The target is an FHA domain-containing protein from Salmoninae.

Target sequence: DDIFHGRSQPWGKLVKVDSQSEVLLVNRECTVGRRKGCDLSFPANKLVSGDHCKIVQDKSSGLVWLEDTSTNGTVINMSKLVKKQIHMLQNGDVIYFVYRKNEPEQSTFFFLF

Starting minibinder sequence: MSLIEEIRALLRRFGDIELVIILDFGPPGRSSAEAEREFEESIARNIRRLREALEEEERERRQ

The predicted pose of the binder on its target:
Amino acid sequence: DDIFHGRSQPWGKLVKVDSQSEVLLVNRECTVGRRKGCDLSFPANKLVSGDHCKIVQDKSSGLVWLEDTSTNGTVINMSKLVKKQIHMLQNGDVIYFVYRKNEPEQSTFFFLF
Amino acid sequence: MSLIEEIRALLRRFGDIELVIILDFGPPGRSSAEAEREFEESIARNIRRLREALEEEERERRQ
Repeated sequence: DDIFHGRSQPWGKLVKVDSQSEVLLVNRECTVGRRKGCDLSFPANKLVSGDHCKIVQDKSSGLVWLEDTSTNGTVINMSKLVKKQIHMLQNGDVIYFVYRKNEPEQSTFFFLF
Repeated sequence: MSLIEEIRALLRRFGDIELVIILDFGPPGRSSAEAEREFEESIARNIRRLREALEEEERERRQ
């Protein structure tokens, strides 16, 4: 019945590790950012850009990617910094939107490339 | 302890890190078993990298 109402099946899920919050990936795009209007929102964290990135699925191929629009970049799997670029995603990828630890100018683990 | 709970525990030791795990249902044709294996391997690598980074940070702070 859901298919007849134009609903797409979820193609993925984003889980916030510091809480039990989840966002089902249903639409072509999932927006991430500090703005409360984003699909995944971090409104209290000033290190997250207002429009930080979006996660996109091409429905015909099933390929999924991240489009970064953040000021500081987005780190994937503790090893790849994606800044103002597109990065293909795989199942189980871990995305770090904030990568500063209590040291304003030092973040070696965010830039181990 | 589950892999997700293990990552949560490590993050509490790091402070201000926001991260999200992608649970990909997979492109057409990907097997469920393959997807589960890739997920577990990815999480385990992230745990190892986080643990290594924490250990290095603690060594630097002690010097």

All structures and binding outcomes described here are computational predictions, and none has been measured.

## Design 1

Ile7Val, Phe25Ala and Leu50Asn together produce a large predicted loss. In the parent, the starting binder, Ile7 touches target Val17, Phe25 lies against target Trp11 and Gly12, and Leu50 meets target Met78. Each substitution removes hydrophobic surface, but the variant has no reliable pose and the blame cannot be apportioned.

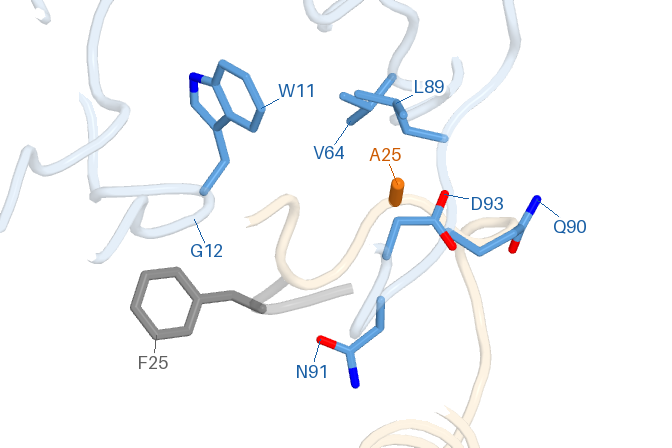
Phe25Ala overlaid on the parent's pose near target Trp11, Gly12 and Asn91, with the old side chain gray, the new one orange and target residues blue. The close-ups each come from a single predicted structure, whose polar contacts are dashed; a bond that most other predictions lack is treated as absent in the text.

## Design 2

Arg30Lys leaves computed binding essentially unchanged. This loop arginine only grazes target Asn91, and lysine keeps the charge without making a lasting contact. A few contacts shift elsewhere, but position 30 seems peripheral. The parent is retained.

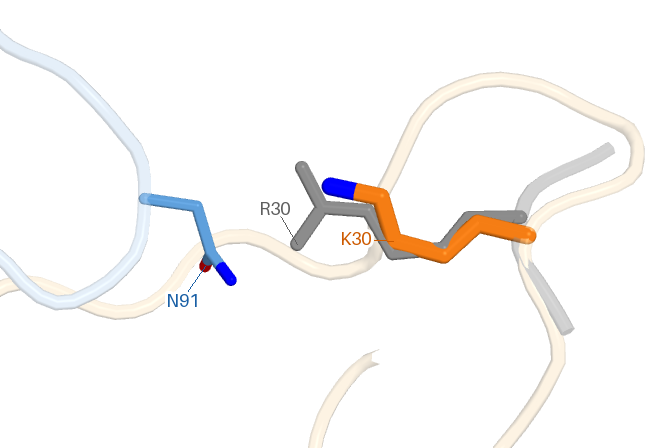
Arg30Lys near target Asn91, with the parent overlaid on the new pose.

## Design 3

Asp16Gly is predicted to boost binding. The loop aspartate only brushes target Val98 and Arg100, whereas glycine forms a backbone hydrogen bond with Arg100. Glycine can adopt conformations that other residues find strained, which may let the loop approach.

This design becomes the parent. In its model the binder's strand sits one residue along from where it began: Ile21 replaces Val20 against target Leu14, Leu40 and Phe97.

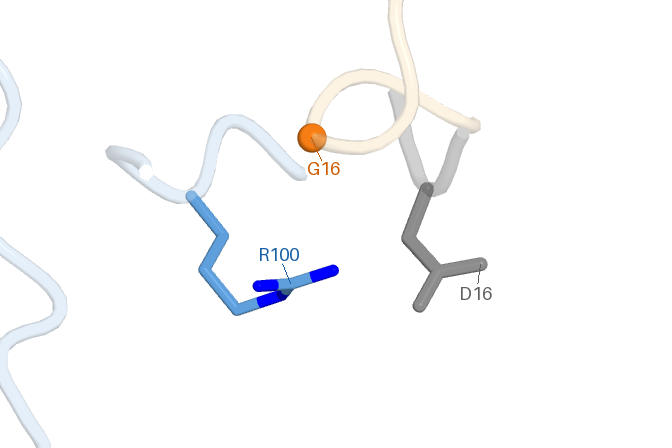
Asp16Gly beside target Arg100, with the previous binder overlaid on the new pose.

## Design 4

With Ser42His, computed binding goes down sharply. Ser42, on the binder's second helix, sits against target Gly92 and hydrogen-bonds to its backbone. The variant cannot be placed with confidence, perhaps because an imidazole ring is too bulky for so close an approach.

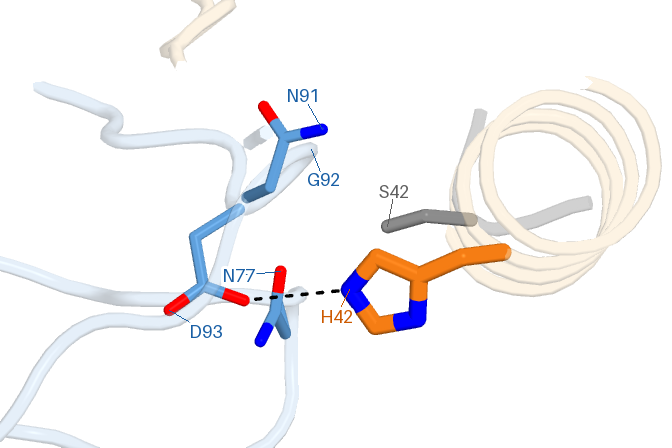
Ser42His near target Asn91, Gly92 and Asp93.

## Design 5

Phe25Glu is disfavored by the calculation. The parent's Phe25 rests against target Trp11, Val64, Gln90 and Asn91, while glutamate only skims target Pro10 and Trp11. The pose moves, and Gly16 loses its bond to target Arg100. A carboxylate, which is costly to strip of water, probably suits this partly hydrophobic patch poorly.

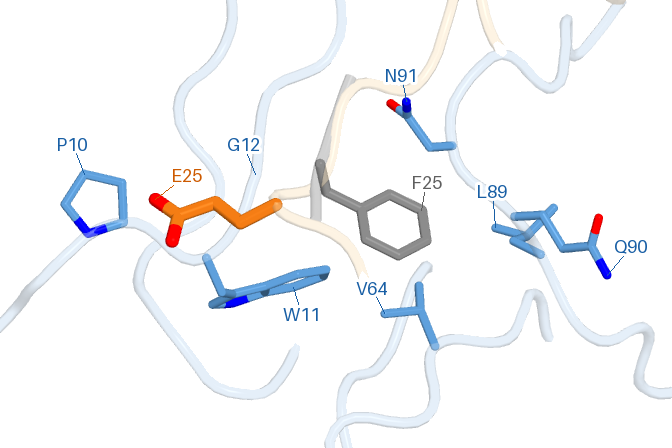
Phe25Glu near target Pro10, Trp11, Val64 and Asn91.

## Design 6

Val20Ile is predicted to diminish binding. Val20, in the binder's strand, pairs its backbone with target Val17 and touches both that residue and target Tyr96. Isoleucine loses these interactions and makes only glancing contact with target Val15, Val94 and Ile95. Even one extra methylene appears to disturb the strand's fit.

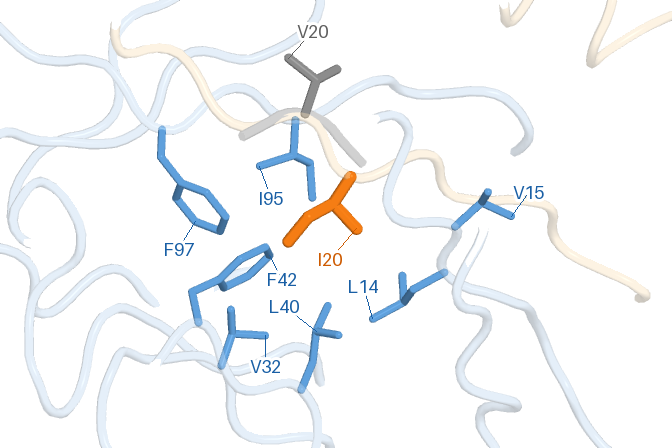
Val20Ile with target Leu14, Val15, Ile95 and Phe97.

## Design 7

Combining Ile21Tyr, Phe25Ile and Phe39Asn gives a predicted gain. Tyr21 keeps isoleucine's contacts with target Leu14, Leu40 and Phe97 and its backbone bond to target Ile95, and also reaches target Val15, Lys16 and Phe42. Ile25 preserves the contacts of phenylalanine, while Asn39 gives up those with target Asn91 and Gly92. Elsewhere, binder Arg8 moves its hydrogen bond from the backbone of target Val17 to that of Asp18.

A larger ring filling the hydrophobic pocket is a plausible explanation, though this design cannot separate the substitutions. All three carry forward in the new parent.

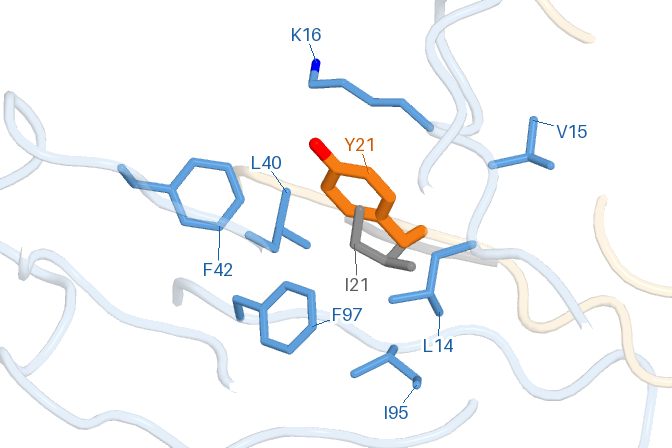
Ile21Tyr among target Leu14, Val15, Lys16, Leu40, Phe42 and Phe97.

## Design 8

Ser42Arg is predicted to be highly damaging. Arginine still touches target Gly92, but its hydrogen bond goes to the backbone of target Asn91 instead. Although new contacts appear elsewhere, Ile22 loses target Val15 and Val94, and Ile25 loses target Trp11. As with histidine, a large side chain here seems to unsettle the surrounding interface.

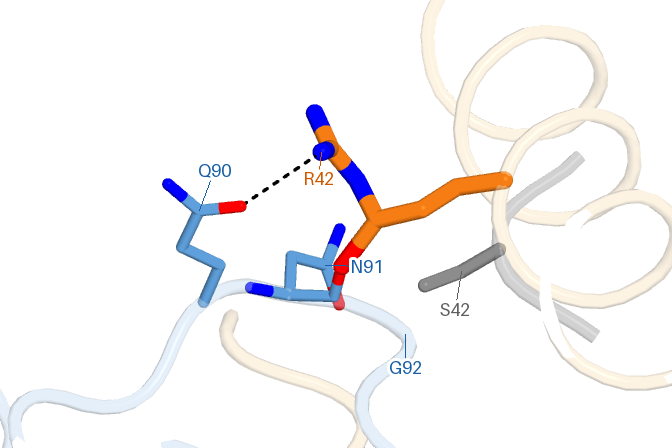
Ser42Arg near target Gln90, Asn91 and Gly92, with the parent overlaid on the new pose.

## Design 9

Computed binding goes down with Ala53Met. Alanine, on the second helix, has no stable contact with the target, whereas methionine reaches target Met78, Phe109 and Leu112. These contacts look suitable and do not explain the loss, a reminder that touching more of the target need not improve a design.

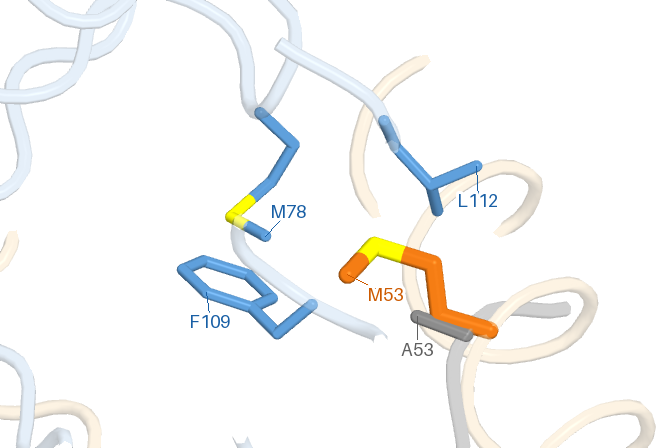
Ala53Met beside target Met78, Phe109 and Leu112.

## Design 10

Ile7Thr, Leu19Ile and Val20Asn are jointly disfavored by a wide margin. In the parent, Ile7 contacts target Val17 and Asp18, Leu19 nestles against target Phe42, Phe97 and Val98, and Val20 pairs with target Val17. No dependable pose emerges for the variant. Polar groups at 7 and 20 or altered branching at 19 could each contribute.

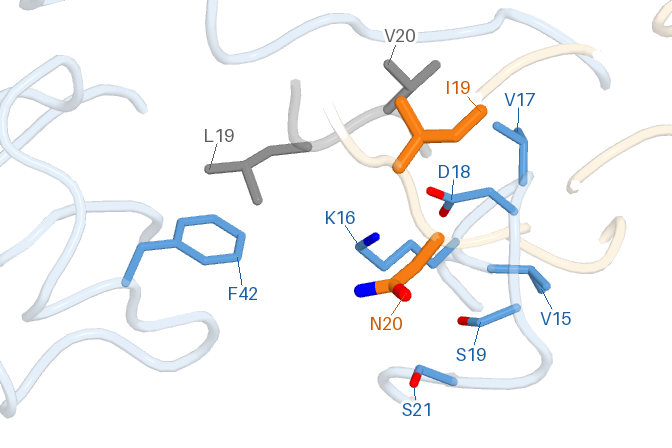
Leu19Ile and Val20Asn overlaid on the parent's pose near target Lys16, Val17, Asp18 and Phe42.

## Design 11

Asp24Ser brings a large predicted loss. Both residues touch target Lys13 and pair with its backbone, but serine removes a negative charge near that lysine, which may matter. The adjoining loop also rearranges: Ile25 leaves target Trp11, and Gly26 trades its hydrogen bond with target Asn91 for one with Trp11.

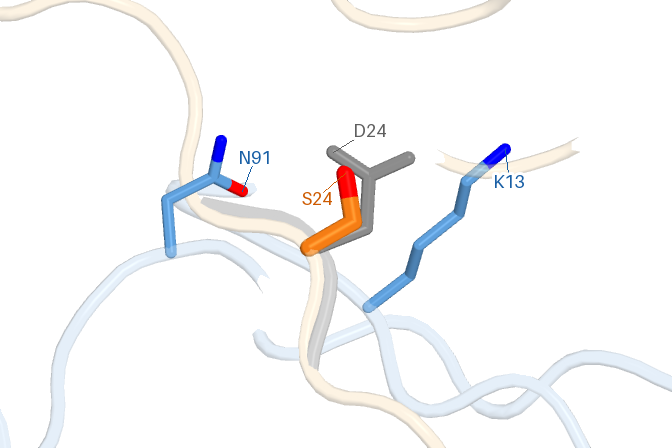
Asp24Ser with target Lys13 and Asn91.

## Design 12

Tyr21Val is predicted to diminish binding greatly. Valine abandons the pocket around target Leu14, Leu40, Phe42 and Phe97, touching target Gly92 and switching its backbone partner from target Ile95 to Val15. The pose shifts, and Leu19 loses target Phe42. This suggests that a large side chain at 21 helps hold the strand in register, although valine is smaller than the original isoleucine and so does not measure tyrosine's share of the earlier gain.

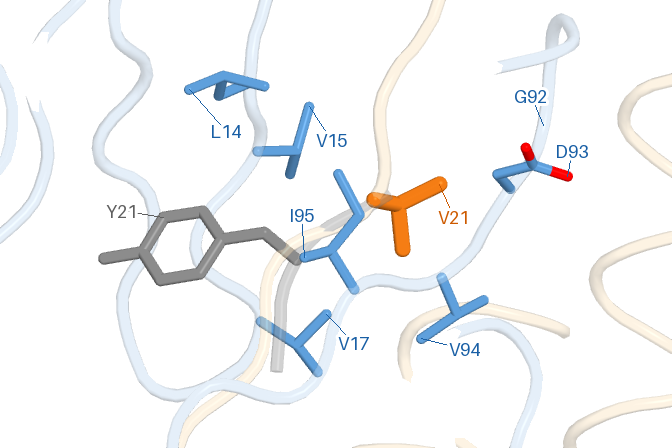
Tyr21Val near target Leu14, Val15, Gly92 and Ile95.

## Design 13

The calculation disfavors Glu18Asp. Either loop residue touches target Val98 and bonds with its backbone, but only glutamate hydrogen-bonds to target Asn45. With the charge unchanged, the likely cause is the shorter reach of aspartate.

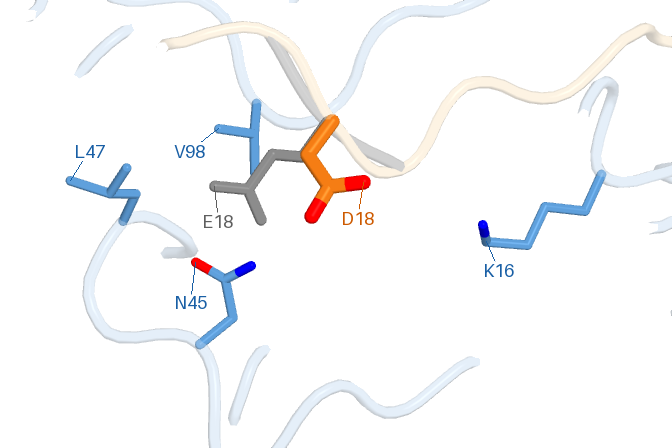
Glu18Asp near target Asn45 and Val98.

## Design 14

Together, Gly15Pro, Val20Pro and Ile25Thr send computed binding far down. Pro15 loses glycine's faint contact with target Asn102. Pro20 keeps a backbone bond with target Val17 and adds contact with target Val94. Thr25 gains a hydrogen bond to target Asn91 but no longer touches target Val64 or Gln90.

The pose changes, breaking the backbone bonds from Gly16 to target Arg100 and from Glu18 to target Val98. Rigid prolines may distort the loop and strand, though no single substitution can be blamed.

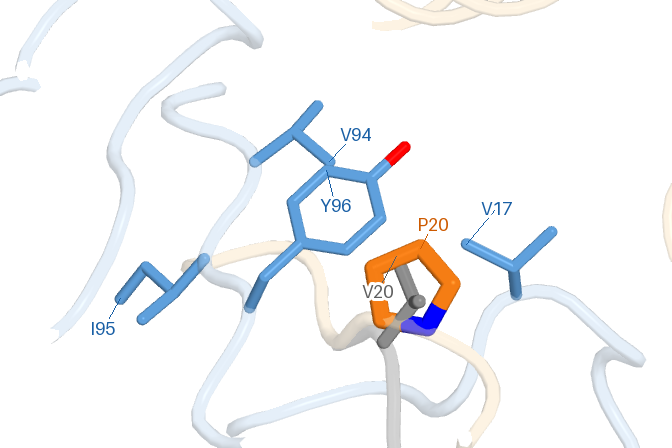
Val20Pro with target Val17, Val94 and Tyr96.

## Design 15

For Phe14Tyr, the predicted loss is large. Neither loop residue contacts the target consistently, yet the binder repositions: Gly16 loses target Arg100, and Leu19 loses target Phe42 and its backbone bond to target Phe97. The added hydroxyl may disturb the binder's own packing, but the contacts do not show why the pose changes.

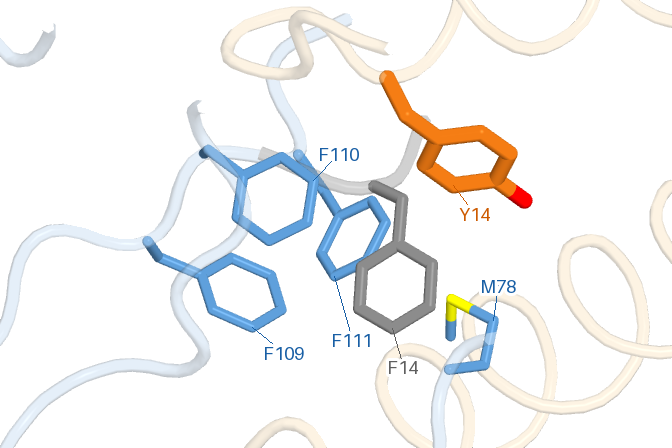
Phe14Tyr with target Met78, Phe109, Phe110 and Phe111.

## Design 16

Leu11Ile, Glu38Ala and Ser42Thr are, as a set, predicted to be very damaging. Ile11 contacts target Val17, where leucine only grazed target Asp18. Ala38 loses glutamate's hydrogen bond to target Asn91, and Thr42 stays against target Gly92 without serine's hydrogen bond. The binder shifts, and Ile22 leaves target Val15 and Val94. The lost polar anchors are plausible causes, but their effects cannot be separated.

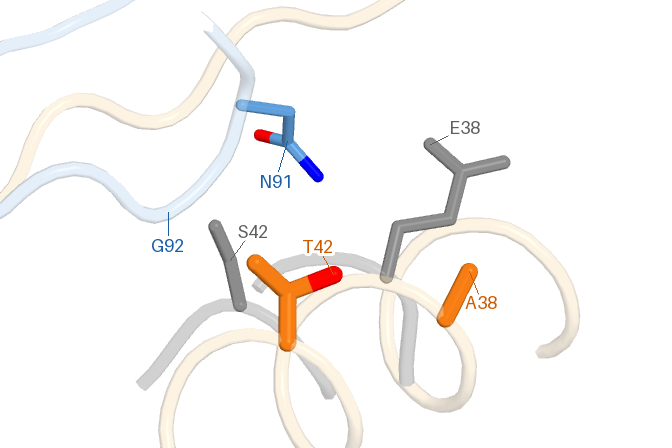
Ser42Thr and Glu38Ala near target Asn91 and Gly92, with the parent overlaid on the new pose.

## The final binder

Design 7 is the best overall, carrying Asp16Gly, Ile21Tyr, Phe25Ile and Phe39Asn. Its computed binding is far better than that of the starting binder, and its interface is modelled with confidence.

Final sequence: MSLIEEIRALLRRFGGIELVYILDIGPPGRSSAEAERENEESIARNIRRLREALEEEERERRQ

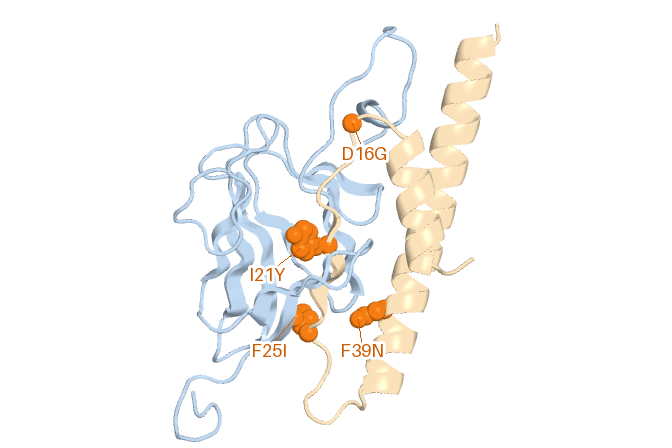
The final complex, with the target pale blue, the binder pale orange and side chains that differ from the start as orange spheres.

## What this target wants

The predictions favor a binder strand, residues 20 to 24, that hydrogen-bonds along target Lys13 to Val17 on one side and Gly92 to Ile95 on the other. On that strand they prefer compact valine at 20, a large ring such as tyrosine at 21 in the pocket of target Leu14, Leu40, Phe42 and Phe97, and aspartate at 24 beside target Lys13. Ile22 and Leu23 add hydrophobic contacts but were never varied.

In the flanking loops, the calculation favors glycine at 16 next to target Arg100, glutamate at 18 to reach target Asn45, and a hydrophobic residue at 25 against target Trp11 and Val64. Leu19 covers target Phe42 and Phe97. Among the helical positions, small, hydrogen-bonding serine is preferred at 42, facing target Gly92, while Ile7 and Arg8 meet target Asp18 and Leu50 meets target Met78.

The predictions argue against bulk at 42, a negative charge at 25, shorter side chains at 18 and 21, and methionine at 53. Even conservative substitutions need caution, including at Phe14, which has no steady target contact: many of the predicted losses come with a displaced binder and broken contacts away from the substituted residue.